# Side-chain swaps in a minibinder against a MazG domain protein

The target was a MazG nucleotide pyrophosphohydrolase domain-containing protein from Gammaproteobacteria.

Target sequence: VREAWQSGDQAHIQEEIGDLLLVAVNLARHMKVNPELALKQSTQKFMTRFRYIEEQVAASERKLTDCELTELDEFWNAAKLALKK

Starting binder sequence: SNESEELRRLAAQIERKLSRILEYIEAFAASGDEDKDTARTIIIRAYFMVDLAIDDIEEAVDNQDDDDKKEALERILDSLKTARDTLKSIIESL

Modelled complex:
């Protein structure tokens, strides 16, 4: 039986994530930041950089999980620097 | 100030919520309920999302002139760095 953690733990984690999101919205309001715009911009930045990682890994005919994290960090940092230009 | 106290309170809440969420992620990774490649991929994505947030908060700290607000932001930054280290450890264990 897998119920030892599942329904109760799932409800608690959902509540904790919801609480974190509310705190982040309150932080944004306190800092006079539009939280919807901030999320949209961060999402785009993440997707662009992570796509670069996926492209580099695919070019070497590997899966993401075949790579050590240190190599993925190198791709991420390369994307970060190129996009900052 | 009232703004500095509220920011400090929010930083403490972020720290507590992140810690609890990381405990759930550690338990999830250890549970074996998910295929290891799938779990590793999800956590790798989370790792880089946290890294992105770290960069943004570092910039906010550098641009903040109010010492009390800066201290609250530094607490948030420390929480994010702890999260990144924890996620890295989980990835390396999978």
């Amino acid at each position: 039986v897998r119920e030892a953690w599942q329904s109760g733990d799932q409800a608690h984690i959902q509540e904790e994530i919801g609480d974190l999101l509310l705190v982040a919205v309150n932080l944004a309001r306190h800092m006079k930041v539009n939280p919807e715009l901030a999320l949209k911009q961060s999402t785009q930045k993440f997707m662009t950089r992570f796509r670069y990682i996926e492209e580099q890994v695919a070019a070497s005919e590997r899966k993401l999980t075949d790579c050590e994290l240190t190599e993925l960090d190198e791709f991420w940092n390369a994307a970060k620097l190129a996009l900052k230009k | 100030s009232n703004e500095s106290e509220e920011l400090r309170r929010l930083a403490a809440q972020i720290e507590r919520k992140l810690s609890r969420i990381l405990e759930y992620i550690e338990a999830f990774a250890a549970s074996g309920d998910e295929d290891k490649d799938t779990a590793r991929t999800i956590i790798i994505r989370a790792y880089f999302m946290v890294d992105l947030a770290i960069d943004d908060i570092e910039e906010a700290v550098d641009n903040q002139d109010d010492d009390d607000k800066k201290e609250a932001l530094e607490r948030i930054l420390d929480s994010l760095k702890t999260a990144r280290d924890t996620l890295k450890s989980i990835i390396e264990s999978l």

Binding was never measured; all structures and outcomes described here were computed.

## Candidate 1

The binder received four swaps: leucine 7 to phenylalanine, arginine 20 to leucine, phenylalanine 48 to histidine and lysine 88 to arginine. The candidate ranked worse than the starting design. In helix 1, Phe7 added contact with target Leu27, but Leu20 could not keep the salt bridge to target Glu16. In helix 2, the smaller, more polar His48 hydrogen-bonded to target Asp73 but lost target Leu69 and Leu72. Arg88, in helix 3, still touched target Leu69. Either the lost charge pair or the thinner packing could have been responsible.

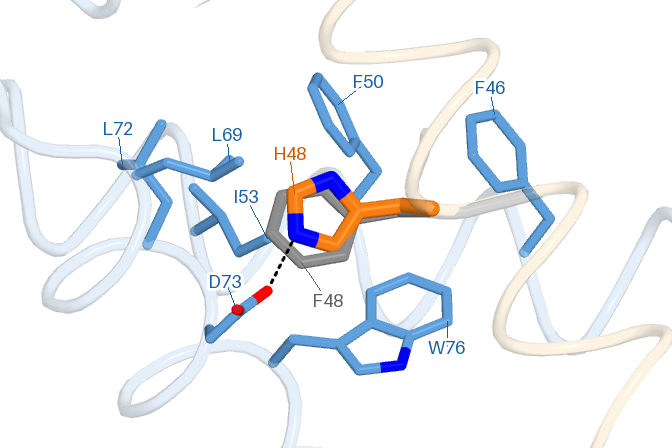
Binder phenylalanine 48 to histidine near target Phe50, Asp73 and Trp76, with the old side chain gray, the new one orange and target residues blue. Here and below, any dashes link polar atoms that lie close in one sampled model; the text goes by what most predictions agree on, which may be fewer bonds.

## Candidate 2

Swapping isoleucine 57 to methionine in binder helix 2 left the ranking essentially unchanged, and the swap was not kept. Neither side chain made lasting contact with the target.

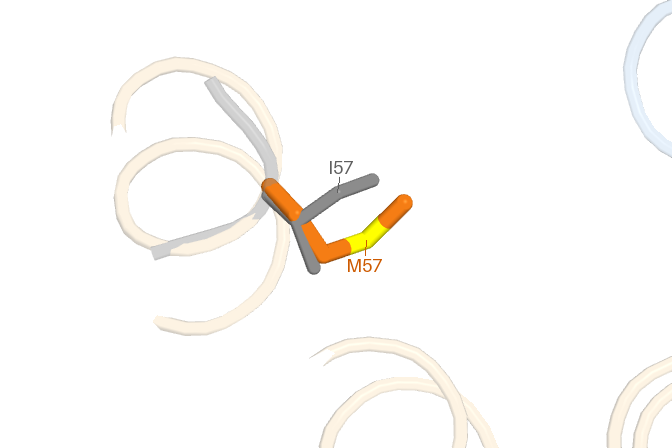
Binder isoleucine 57 to methionine, with no target residue near enough to draw.

## Candidate 3

Arginine 20 to phenylalanine, isoleucine 21 to valine, tyrosine 24 to glutamine and aspartate 56 to arginine were together predicted to destabilize the complex severely. Along binder helix 1, Phe20 gave up the salt bridge to target Glu16, the shorter Val21 lost target Ile17 and Leu20, and Gln24 only grazed target His12, where tyrosine had covered His12 and Ile13. In helix 2, Arg56 replaced a salt bridge to target Lys45 with neighboring positive charges. Lost packing and repulsion probably compounded each other.

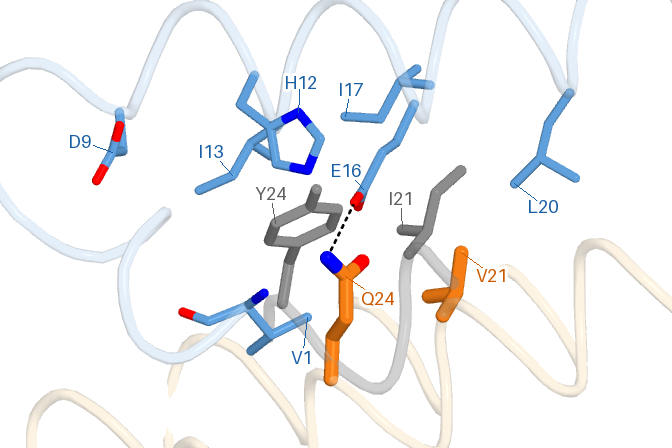
Binder tyrosine 24 to glutamine and isoleucine 21 to valine, near target His12, Ile13, Ile17 and Leu20.

## Candidate 4

Glutamate 3 to serine, early in binder helix 1, was computed to be neutral and was set aside. The backbone hydrogen bond to target His30 survived, and a further hydrogen bond replaced glutamate's packing against that residue, apparently an even trade.

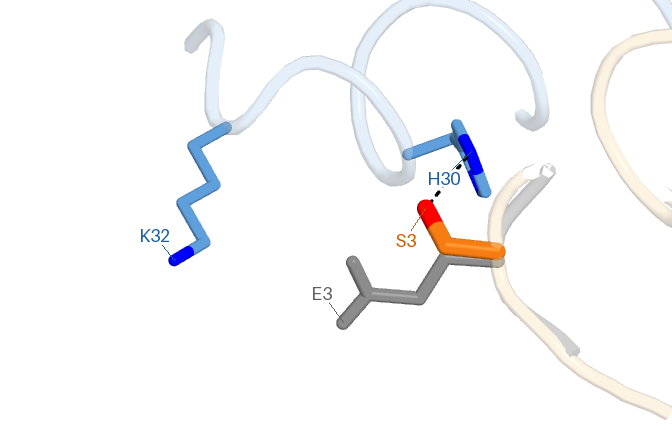
Binder glutamine-sized glutamate 3 to serine, beside target His30 and Lys32.

## Candidate 5

With glutamine 13 to tryptophan in helix 1, the binder ranked worse. Tryptophan lay against target Val23, as glutamine had, and found no new partner. Binder Leu10 lost Val23 and binder Ile14 lost target Leu20, so the bulky ring may have disturbed its neighbors' packing.

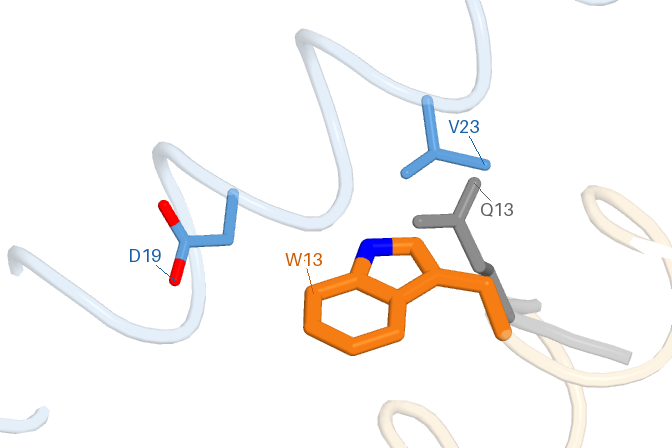
Binder glutamine 13 to tryptophan, beside target Asp19 and Val23.

## Candidate 6

No clear change in affinity was predicted for leucine 7 to glutamate in binder helix 1, and leucine was retained. Glu7 kept target His30 but lost target Met31, which binder Lys69 now touched. The position evidently tolerated a charge.

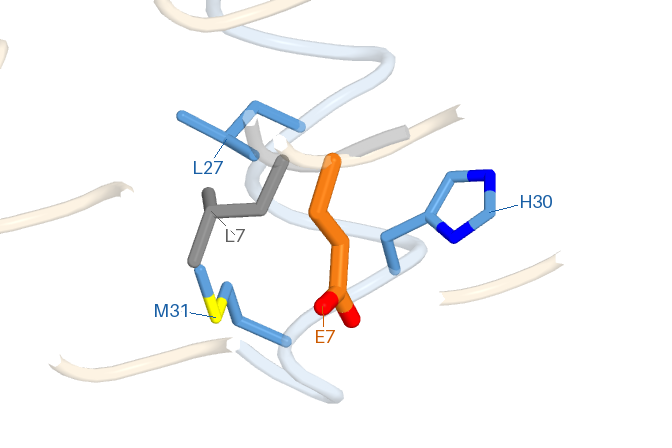
Binder leucine 7 to glutamate, near target Leu27, His30 and Met31.

## Candidate 7

This candidate combined leucine 10 to arginine, aspartate 33 to glutamine, tyrosine 47 to phenylalanine and leucine 52 to valine, and was computed to be unfavorable. In binder helix 1, Arg10 kept target Leu27 but lost Val23 and Asn26. In helix 2, Phe47 lacked the hydroxyl that had hydrogen-bonded to target Asp73, while Val52 kept leucine's partners and added target Ser42. Gln33, in a loop, gained contacts with target Trp5 and Gln6. The losses at binder positions 10 and 47 were plausible causes, though neither was tested alone.

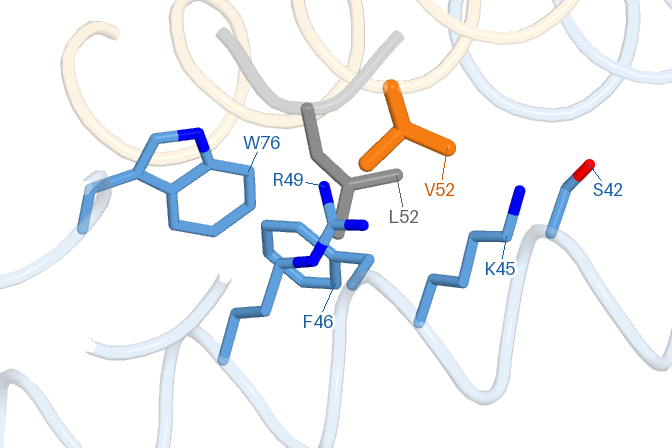
Binder leucine 52 to valine, among target Ser42, Lys45, Phe46 and Trp76.

## Candidate 8

Serine 4 to threonine in binder helix 1 ranked level with the starting design and was dropped. Neither small hydroxyl side chain engaged the target steadily.

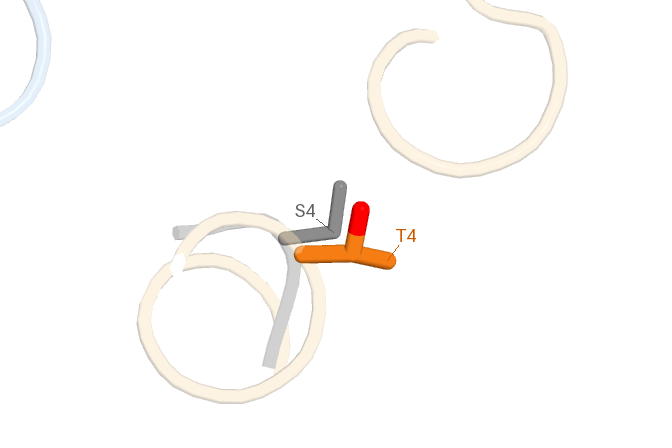
Binder serine 4 to threonine, with no target residue within drawing range.

## Candidate 9

Aspartate 33 to phenylalanine was predicted neither to stabilize nor to destabilize the complex, and was not adopted. In this binder loop, aspartate had only brushed target Trp5 and Gln6, and the aromatic ring found no stable partner.

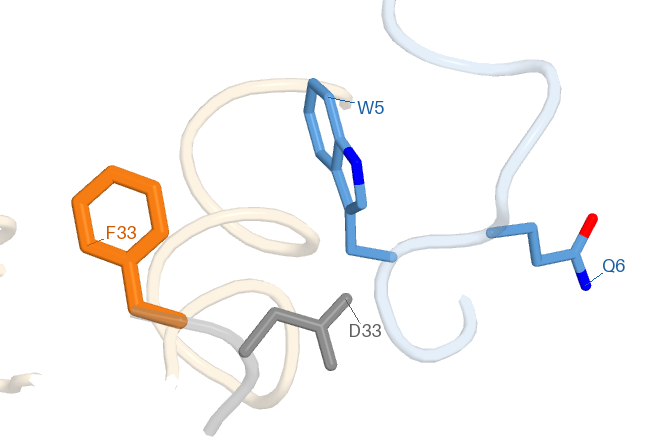
Binder aspartate 33 to phenylalanine, near target Trp5 and Gln6.

## Candidate 10

Leucine 7 to isoleucine in binder helix 1 was expected to enhance affinity, and this became the best design so far. Ile7 kept target His30 and ceded target Met31 to binder Lys69, while binder Glu3 gained a hydrogen bond to His30. The neutral glutamate swap had produced much the same exchange at Met31, so the contacts did not readily explain the gain.

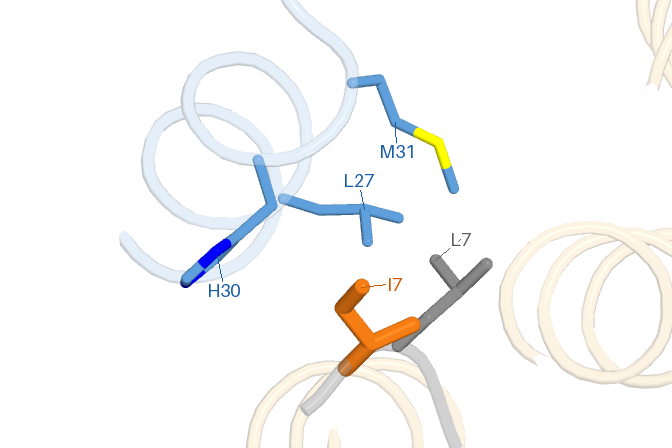
Binder leucine 7 to isoleucine, near target Leu27, His30 and Met31.

## Candidate 11

Glutamate 3 to arginine, aspartate 37 to glutamate, aspartate 51 to serine and leucine 73 to lysine, added to the Ile7 binder, were expected to reduce affinity. Arg3, in helix 1, lost the hydrogen bond to target His30. In helix 2, Glu37 preserved the salt bridge to target Lys63, but Ser51 touched target Trp76 without aspartate's hydrogen bond. In helix 3, charged Lys73 abandoned leucine's hydrophobic contact with target Met31. These separate losses may have added up.

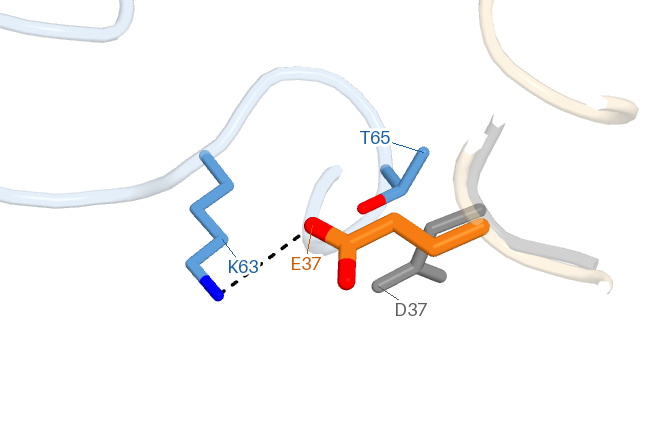
Binder aspartate 37 to glutamate, beside target Lys63 and Thr65.

## Candidate 12

Arginine 20 to asparagine, arginine 45 to lysine, leucine 52 to isoleucine and isoleucine 90 to valine were jointly predicted to stabilize the complex. All four were carried forward with Ile7 as the best design so far.

In binder helix 1, the amide of Asn20 hydrogen-bonded to target Glu16, which arginine had merely leaned against in the Ile7 design. In helix 2, Lys45 stayed on target Phe46 and Phe50 but lost the salt bridge to Glu54. Ile52 kept target Lys45, Phe46 and Trp76 and added Ser42. Position 90, in helix 3, remained off the interface. The new hydrogen bond may have helped, but no swap was isolated, and the Ser42 contact had also appeared in poorer candidates.

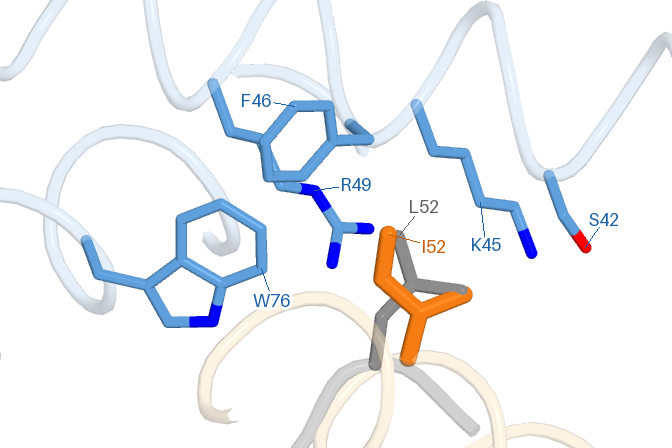
Binder leucine 52 to isoleucine, among target Ser42, Lys45, Phe46 and Trp76.

## Candidate 13

Phenylalanine 48 to tyrosine in binder helix 2 ranked about even with the best design so far and was not kept. The ring remained among target Phe50, Ile53, Leu72 and Trp76 and also reached Phe46. Tyr48 formed hydrogen bonds to target Asp73 and the backbone of Leu72 and Asp73, while binder Tyr47 lost its packing on Asp73. The new bonds may only have repaid the cost of taking a hydroxyl out of water.

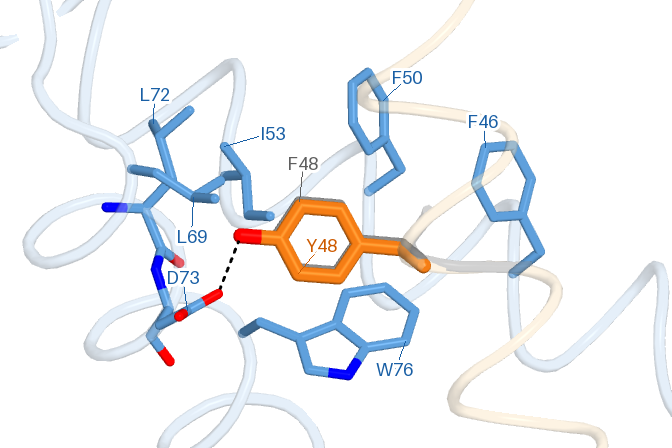
Binder phenylalanine 48 to tyrosine, among target Phe50, Leu72, Asp73 and Trp76.

## Candidate 14

A single swap in binder helix 1, lysine 17 to histidine, was expected to reduce affinity sharply. Lysine had formed salt bridges with both target Glu16 and Asp19. Histidine still lay against target Asp19 and Leu20, but offered Glu16 only a hydrogen bond. Being shorter and mostly uncharged, it was probably a poor match for this acidic pair.

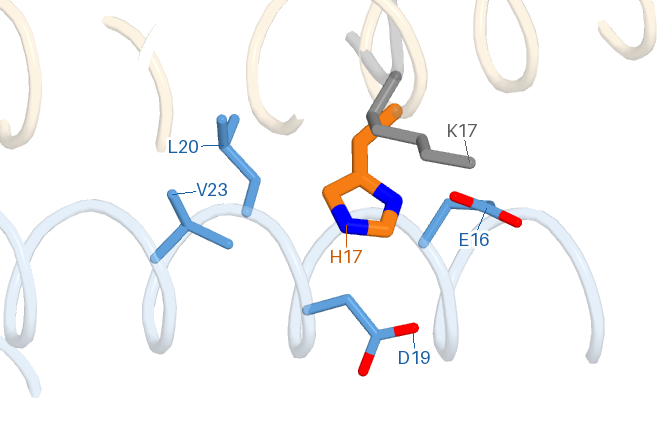
Binder lysine 17 to histidine, facing target Glu16, Asp19 and Leu20.

## Candidate 15

Binder helix 2 received aspartate 37 to glutamine, phenylalanine 48 to serine, aspartate 51 to tyrosine and aspartate 55 to glutamine. The set was computed to be highly unfavorable. Gln37 lost the salt bridge to target Lys63, and Tyr51 and Gln55 traded those to target Lys80 for hydrogen bonds to Asn77. Small, polar Ser48 retained only target Trp76, leaving Phe50, Ile53 and Leu72 without the ring. Both the vacated hydrophobic site and the missing charges probably mattered.

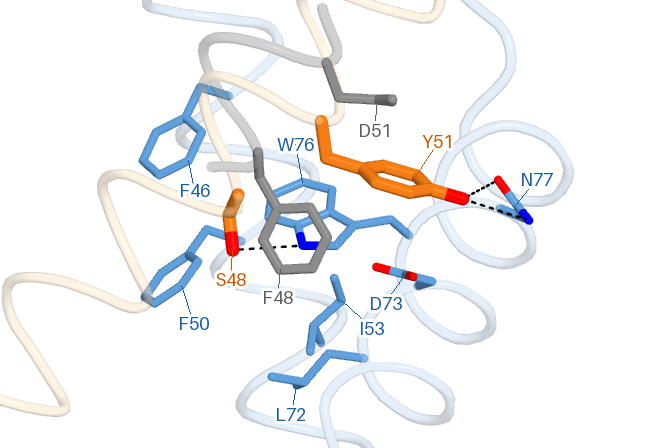
Binder phenylalanine 48 to serine and aspartate 51 to tyrosine, near target Phe50, Trp76 and Asn77.

## Candidate 16

Arginine 40 to lysine in binder helix 2 made little difference to the ranking and was not adopted. Arginine had hydrogen-bonded to the backbone of target Thr65 and Cys67. Lysine kept the Thr65 bond and rested against that residue, which apparently sufficed.

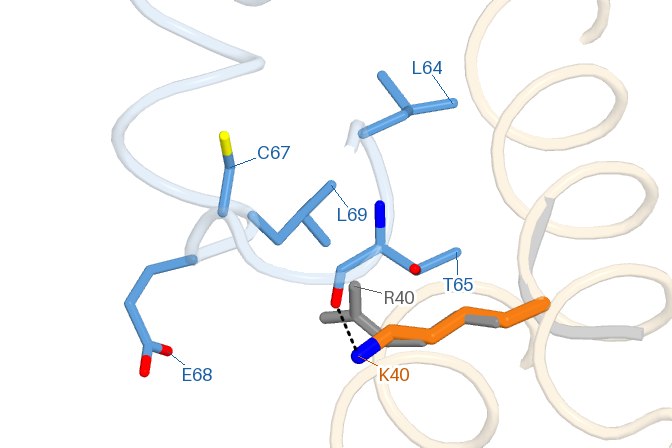
Binder arginine 40 to lysine, beside target Thr65 and Cys67.

## The best design and the target's preferences

Candidate 12 was the best overall. It ranked better than the start, with a confidently predicted interface, and carried Ile7, Asn20, Lys45, Ile52 and Val90.

Final binder sequence: SNESEEIRRLAAQIERKLSNILEYIEAFAASGDEDKDTARTIIIKAYFMVDIAIDDIEEAVDNQDDDDKKEALERILDSLKTARDTLKSVIESL

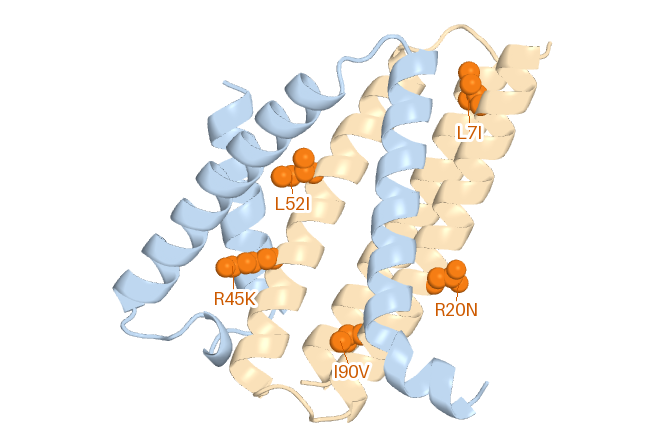
The final complex, with the target pale blue, the binder pale orange and side chains differing from the start as orange spheres.

On binder helix 1, the predictions favored a long, positive side chain at position 17, facing target Glu16 and Asp19; this was the clearest single-swap result. They also favored isoleucine at 7, against target His30. Combined swaps suggested hydrophobic side chains at 10 and 21, an aromatic at 24, and a hydrogen-bonding partner for target Glu16 at 20.

On helix 2, the predictions favored phenylalanine or tyrosine at 48, among target Phe50, Ile53, Leu72 and Trp76, flanked by aliphatic residues at 44 and 52. Combined swaps also supported Tyr47 opposite target Asp73, and acidic residues facing target lysines: position 37 for Lys63, 51 and 55 for Lys80, and 56 for Lys45.

The models argued against histidine at 17 and tryptophan at 13 and, less directly, against small or polar replacements for the ring at 48 and a positive charge at 56. Extra hydrogen bonds did not reliably improve the ranking, and single swaps at the peripheral positions 4, 33 and 57 brought no predicted gain.